User: My target is a HIRAN domain-containing protein from Methanobrevibacter smithii: MTIVGTSFQKQVQFKEGMKLKLVKEPDNSYDKDAIVVYVGSDKVGYVANSSKTNFSKSSMASELKNLPKISYAWYLTDYFDYHIAKLKWE

My starting antibody Fv is: VH: QVQLVQSGAEVKKPGASVKVSCKASGYTFTDLPIHWVRQAPGQGLEWMGRIFAWTGVTKYAPRLQDRVTMTRDTSTSTVYMELSSLRSEDTAVYYCARRGDTGQAGLLYWGQGTTVTVSS VL: DVVMTQSPLSLPVTLGQPASISCKSSQSLQFSNLVNGLNWFQQRPGQSPRRLIYEASNRDSGVPDRFSGSGSGTDFTLKISRVEAEDVGVYYCMQTWKLPGTFGQGTRLEIK

Predicted starting complex, target first:
Amino acid sequence: MTIVGTSFQKQVQFKEGMKLKLVKEPDNSYDKDAIVVYVGSDKVGYVANSSKTNFSKSSMASELKNLPKISYAWYLTDYFDYHIAKLKWE
Amino acid sequence: QVQLVQSGAEVKKPGASVKVSCKASGYTFTDLPIHWVRQAPGQGLEWMGRIFAWTGVTKYAPRLQDRVTMTRDTSTSTVYMELSSLRSEDTAVYYCARRGDTGQAGLLYWGQGTTVTVSS
Amino acid sequence: DVVMTQSPLSLPVTLGQPASISCKSSQSLQFSNLVNGLNWFQQRPGQSPRRLIYEASNRDSGVPDRFSGSGSGTDFTLKISRVEAEDVGVYYCMQTWKLPGTFGQGTRLEIK
Repeated sequence: MTIVGTSFQKQVQFKEGMKLKLVKEPDNSYDKDAIVVYVGSDKVGYVANSSKTNFSKSSMASELKNLPKISYAWYLTDYFDYHIAKLKWE
Repeated sequence: QVQLVQSGAEVKKPGASVKVSCKASGYTFTDLPIHWVRQAPGQGLEWMGRIFAWTGVTKYAPRLQDRVTMTRDTSTSTVYMELSSLRSEDTAVYYCARRGDTGQAGLLYWGQGTTVTVSS
Repeated sequence: DVVMTQSPLSLPVTLGQPASISCKSSQSLQFSNLVNGLNWFQQRPGQSPRRLIYEASNRDSGVPDRFSGSGSGTDFTLKISRVEAEDVGVYYCMQTWKLPGTFGQGTRLEIK
């Protein structure tokens, strides 16, 4: 998945293997598929849900509807100016 | 139509600073970062840094990070690149650029370039 | 930083003949077995760079089909099947795997 909106929230230095908390926001007035990303208690962004903001090979928030309300992901890497995380640390 | 329109040519003396503007149009300015790339006369291309338009979060090339500052003004859809402590080797054409719309990393849209000349 | 090395740096080509440009990276550009973060640009004299190829092998809209890109990992090639007069310029590869983005030195293509 691609993390976006890092420009809306507290600036965080992402590192490989950093644990991220994913929280669904079904009452989000702008996007009912919104998934918020946390580092600890800090809201650091959203899972991307637009073809312009999402890396083409990663899943958008609308493609992750089957996740539970609270789930976890792990920071994988920057890919150029994208921020990439994965749902399974392996 | 996506367009990136840059400010005009600059002539500066060593030790001065220069600030180049890049006005974006044809898309939602805050959605995508703007990158800066420069090209010295007869030389190749050098990536300088990028700024996310919404919050102004930046990343700079390590060799320039002490001298480069990128800012933006969301009300005018404009990004600024400022380079301080200019040297003759900073003489170059400075480009702003943006990636494409299909989730690919490469730089698709380019400004027309701004010539900065640093001479004593 | 990822170092990009192009060869040749100067490429005189007879009109209608093929041309081939090599680009090698100091690190693999393959991201999670999905894509290669390599791009090819053409810069005509006095103009901004124009992207030709993204993700090693995908041609941008409006780029003639005589241009093709290939390779993966660390070794990449741009080919022009039949060089035309309008192809004169400098060609750059750029890695977009990591920041800072880095370019090859450029290959100057000339007709002769």

Where does it sit?

Expert: It is modelled over target Y79, F80, D81 and Y82, reaching the K52 to K57 loop and the helical S7 and F8. Every structure and binding effect here, however plausible, is computed rather than measured. Antibody residues are labelled heavy or light and numbered sequentially along each chain; unlabelled residues are the target's. The reference is the best design so far, initially your Fv.

User: Would light S32G make a stronger or weaker binder?

Expert: Weaker, by prediction. This CDR-L1 serine only grazes L76, yet the mutant has no reliable pose. Glycine may loosen the loop.

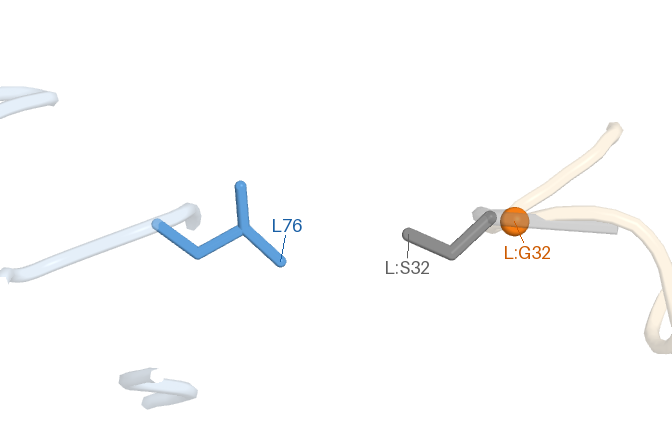
Light S32G beside L76, with the old side chain gray, the new residue orange and the target blue. In every panel, a dashed line is a polar contact in that particular model; some don't hold up in repeat predictions, and the text doesn't count them.

User: Should I prioritize light F31H?

Expert: No particular reason; predicted binding is about unchanged. The CDR-L1 phenylalanine lies against F55, L76, T77, Y79 and I84, while the smaller, more polar histidine keeps only T77. The contacts don't explain this tolerance.

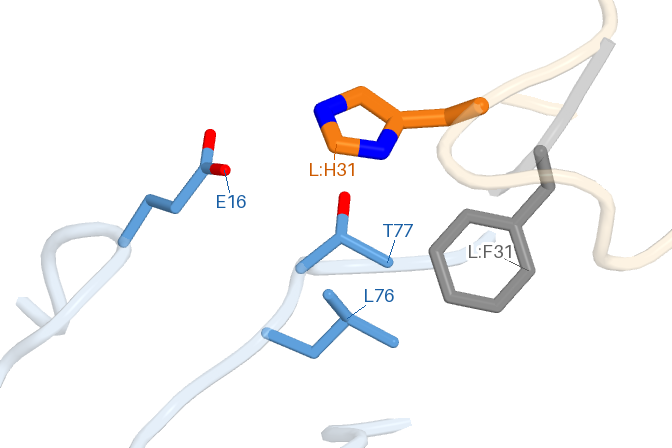
Light F31H near E16, L76 and T77, with the old binder overlaid on the new pose.

User: Does light L99F impair binding?

Expert: No, modelled binding stays intact. The CDR-L3 leucine touches F80, whereas phenylalanine finds no stable contact. The backbone hydrogen bond with F80 shifts from light W97 to light T96, suggesting that the loop adjusts.

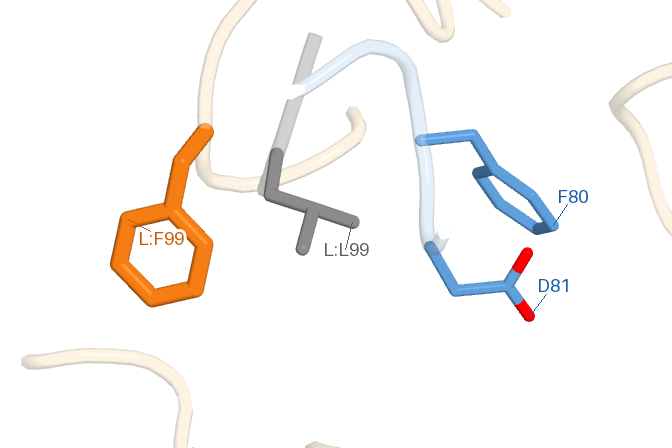
Light L99F near F80 and D81.

User: Claim: heavy W54G with heavy T55D beats the reference. Agree or disagree?

Expert: Disagree; it is predicted to be about equal. CDR-H2 gives up the tryptophan's packing against F8, while aspartate keeps the threonine's contact with S7 and adds hydrogen bonds to its side chain and backbone. These changes may offset each other.

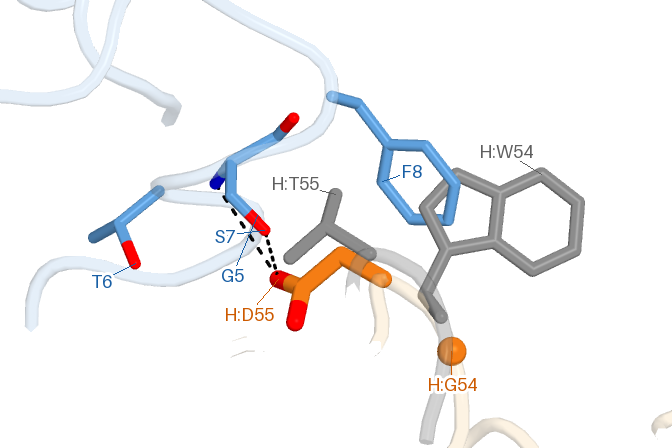
Heavy W54G and heavy T55D beside T6, S7 and F8.

User: Assume light N36D and light G101Y are introduced. Is binding predicted to drop?

Expert: No, it is predicted to stay level. Light 36 only skims Y79 either way. The tyrosine rests against F80 and hydrogen-bonds to its backbone, where glycine hardly reaches. Losses elsewhere, including heavy H35's packing against D81, may cancel that gain.

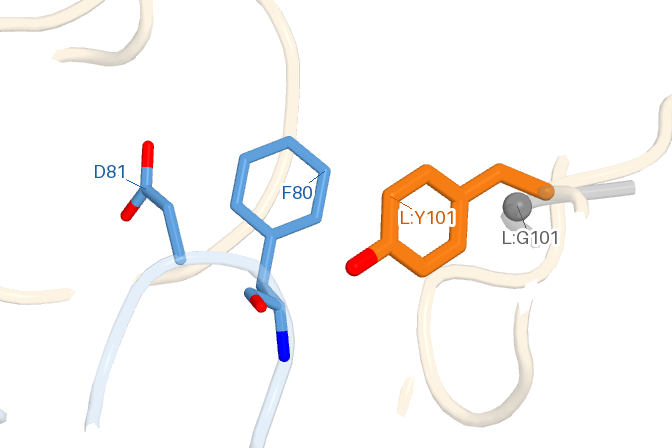
Light G101Y beside F80 and D81.

User: With heavy W54G and heavy T55G, is the binder stronger or weaker?

Expert: Stronger in the predictions, so this mutant becomes the reference. Packing against F8 fades, and heavy 55 trades packing on S7 for a backbone hydrogen bond to it. Heavy F52 now meets S7, heavy D31 meets T53, and light K98 bonds to the D78 backbone. Since the earlier pair also contains heavy W54G, the advantage over it lies with glycine at heavy 55, which perhaps lets the loop settle closer.

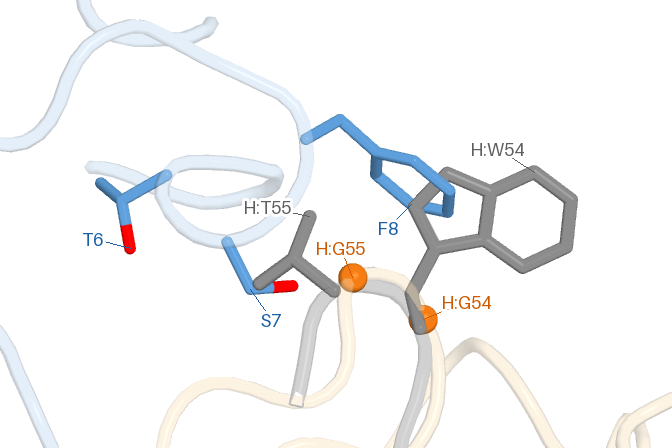
Heavy W54G and heavy T55G beside T6, S7 and F8.

User: Is heavy G103L worth prioritizing?

Expert: No; predicted binding falls sharply. This CDR-H3 glycine hydrogen-bonds through its backbone to both the backbone and side chain of S56. With leucine, the antibody cannot be placed confidently. Such a close approach may leave little room for a side chain.

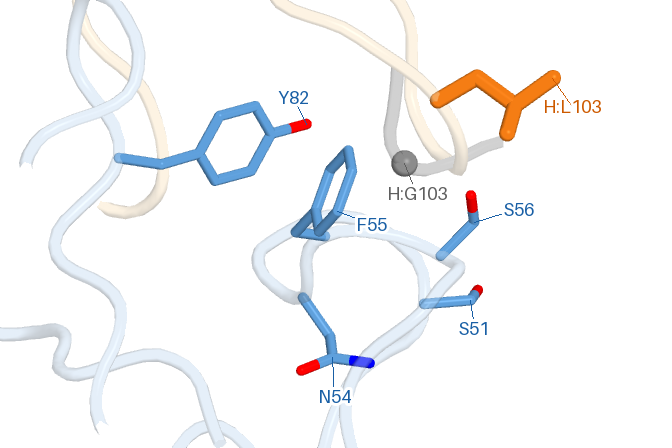
Heavy G103L near N54, F55, S56 and Y82.

User: Do heavy V57S and heavy G103V together impair binding?

Expert: Yes, severely, by prediction. In the reference, heavy V57 touches S7 and Q11 while heavy G103 holds S56; the mutant has no dependable pose. The leucine result casts suspicion on replacing the glycine, but this pair cannot separate the two effects.

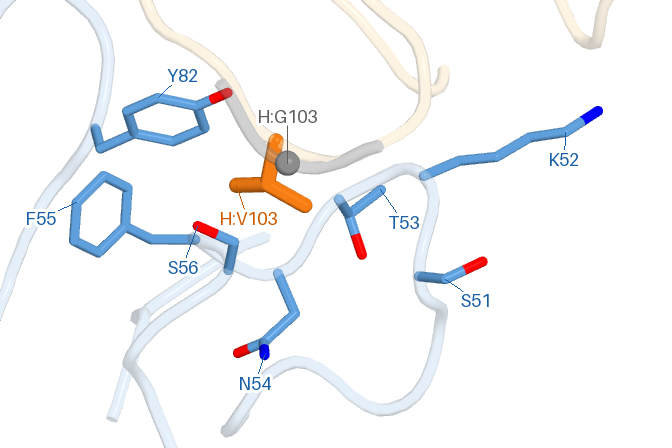
Heavy G103V near the S51 to S56 stretch and Y82.

User: Claim: heavy D101E improves on the reference. Agreed?

Expert: No; it is expected to bind worse. The CDR-H3 aspartate just brushes S51 and K52. The longer glutamate packs against K52, but heavy G103 loses a hydrogen bond to S56, and light K98 loses those to T77 and D78. The extra reach may nudge the interface out of register.

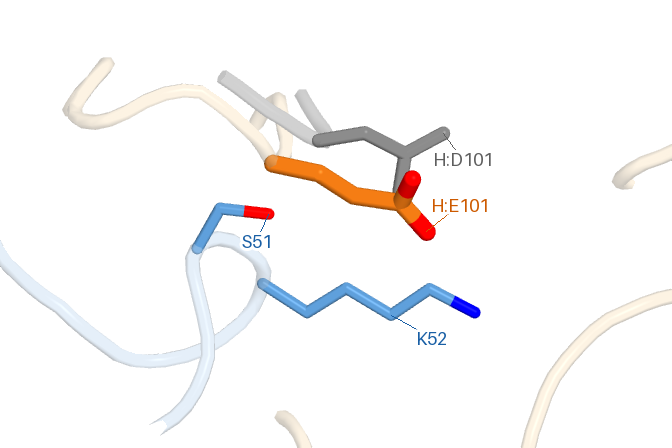
Heavy D101E beside S51 and K52.

User: Suppose light L99I is introduced. Does predicted binding drop?

Expert: Yes, it is predicted to drop. Both isomers contact F80, but light K98 again loses its bonds to T77 and D78. Branching nearer the backbone may disturb that neighbour.

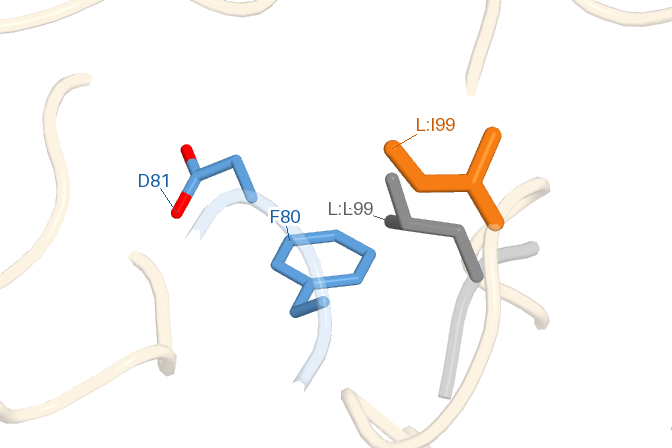
Light L99I beside F80 and D81.

User: Would heavy V57T be stronger or weaker?

Expert: Neither; computed binding is comparable. Threonine resembles valine in shape and keeps the contacts with S7 and Q11, polar partners that seem to tolerate its hydroxyl. Heavy D31 lets go of T53 at no evident cost.

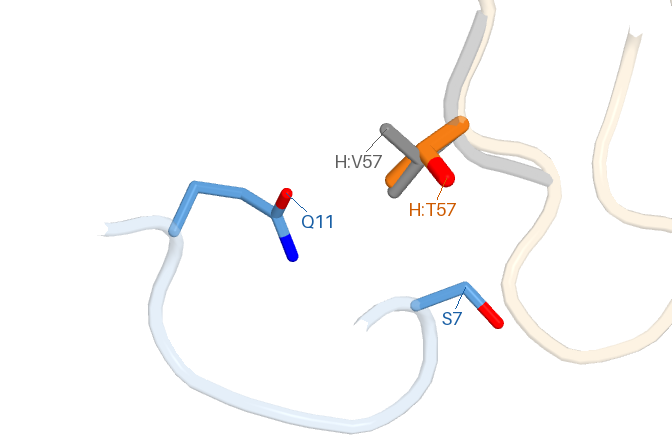
Heavy V57T beside S7 and Q11.

User: Should heavy G103M be a priority?

Expert: No; modelled binding falls steeply. No trustworthy pose emerges to preserve the glycine's bonds with S56. Even a flexible, unbranched side chain appears hard to accommodate.

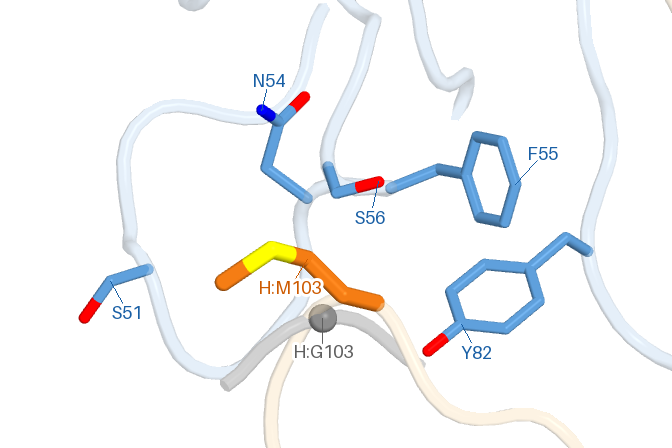
Heavy G103M near N54, F55, S56 and Y82.

User: Does light T96L impair binding?

Expert: No, predicted binding holds about level. Leucine keeps the threonine's packing against F80 and adds a backbone hydrogen bond with it, but light K98 loses its bonds to T77 and D78, possibly an even trade.

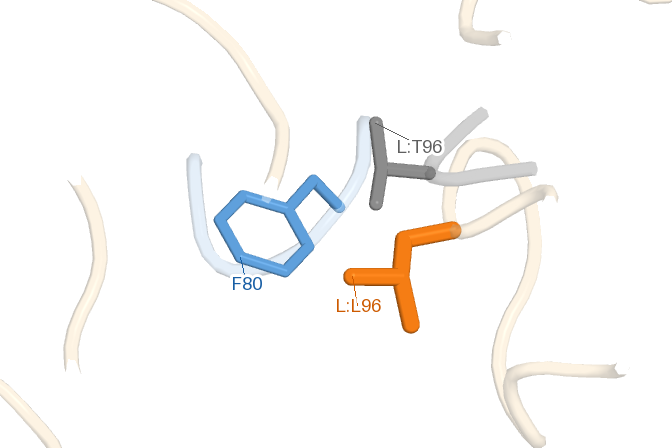
Light T96L beside F80.

User: Claim: light G37A binds better than the reference. Agree or disagree?

Expert: Agree; it is predicted to bind better and is carried forward. The CDR-L1 glycine scarcely reaches Y79, whereas alanine packs against it, with no other contact changing. Its methyl probably fills a small gap beside the ring.

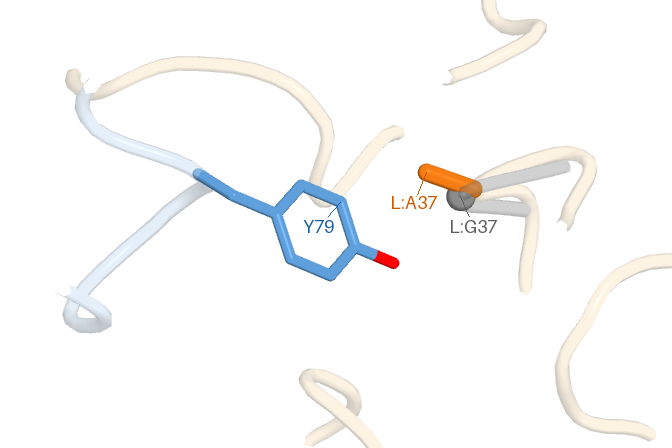
Light G37A beside Y79.

User: Assume light T96V is added. Is binding expected to drop?

Expert: No, it is expected to rise, making this the reference. Valine still contacts F80, while light M94 loses that contact and heavy Q104 gains a hydrogen bond to S56. Replacing hydroxyl with methyl plausibly suits the nonpolar ring, without leucine's extra bulk.

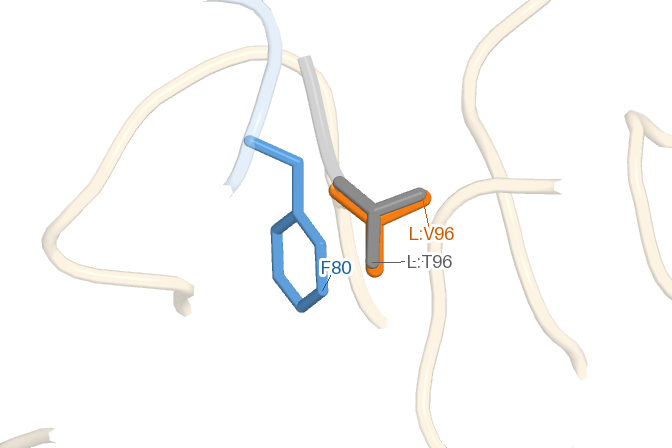
Light T96V beside F80.

User: Would heavy F52Y with heavy G103Q be stronger or weaker?

Expert: Much weaker, by prediction. Tyrosine keeps the phenylalanine's contact with S7 but exchanges packing against D81 and H83 for a hydrogen bond to the D81 backbone. Glutamine retains the glycine's bonds with S56 and adds contacts with S51, N54 and F55, while heavy Q104 loses its bond to S56. The contacts don't readily explain so large a fall, and neither substitution is isolated.

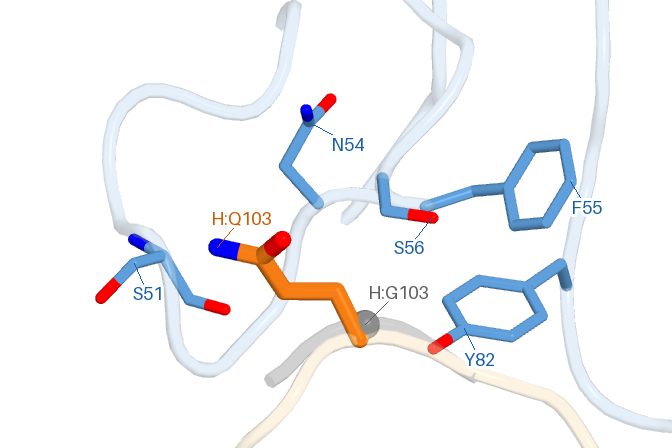
Heavy G103Q among S51, N54, F55, S56 and Y82.

User: Which design is best overall?

Expert: The one carrying heavy W54G, heavy T55G, light G37A and light T96V, predicted to bind far better than the start: VH: QVQLVQSGAEVKKPGASVKVSCKASGYTFTDLPIHWVRQAPGQGLEWMGRIFAGGGVTKYAPRLQDRVTMTRDTSTSTVYMELSSLRSEDTAVYYCARRGDTGQAGLLYWGQGTTVTVSS VL: DVVMTQSPLSLPVTLGQPASISCKSSQSLQFSNLVNALNWFQQRPGQSPRRLIYEASNRDSGVPDRFSGSGSGTDFTLKISRVEAEDVGVYYCMQVWKLPGTFGQGTRLEIK

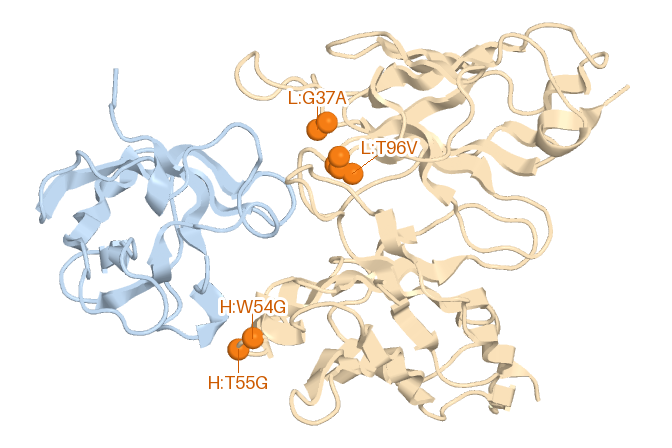
The final complex, with the target pale blue, the binder pale orange and side chains that differ from the start as orange spheres.

User: What does this target want from a binder?

Expert: The predictions favor snug nonpolar packing around Y79 and F80: alanine at light 37, valine at light 96 and leucine at light 99, alongside light W97, heavy A105 and heavy L107. Light F31 covers the neighbouring hydrophobic patch, though histidine is tolerated.

The modelled polar anchors, themselves never varied, are heavy R99's salt bridge and heavy H35's hydrogen bond to D81, plus light K98's bonds to T77 and D78.

The predictions also favor glycine where loops approach the target closely: heavy 54 and 55 together near S7, and heavy 103 against S56, where every mutant carrying a replacement fares far worse. They disfavor glycine at light 32, isoleucine at light 99 and glutamate at heavy 101.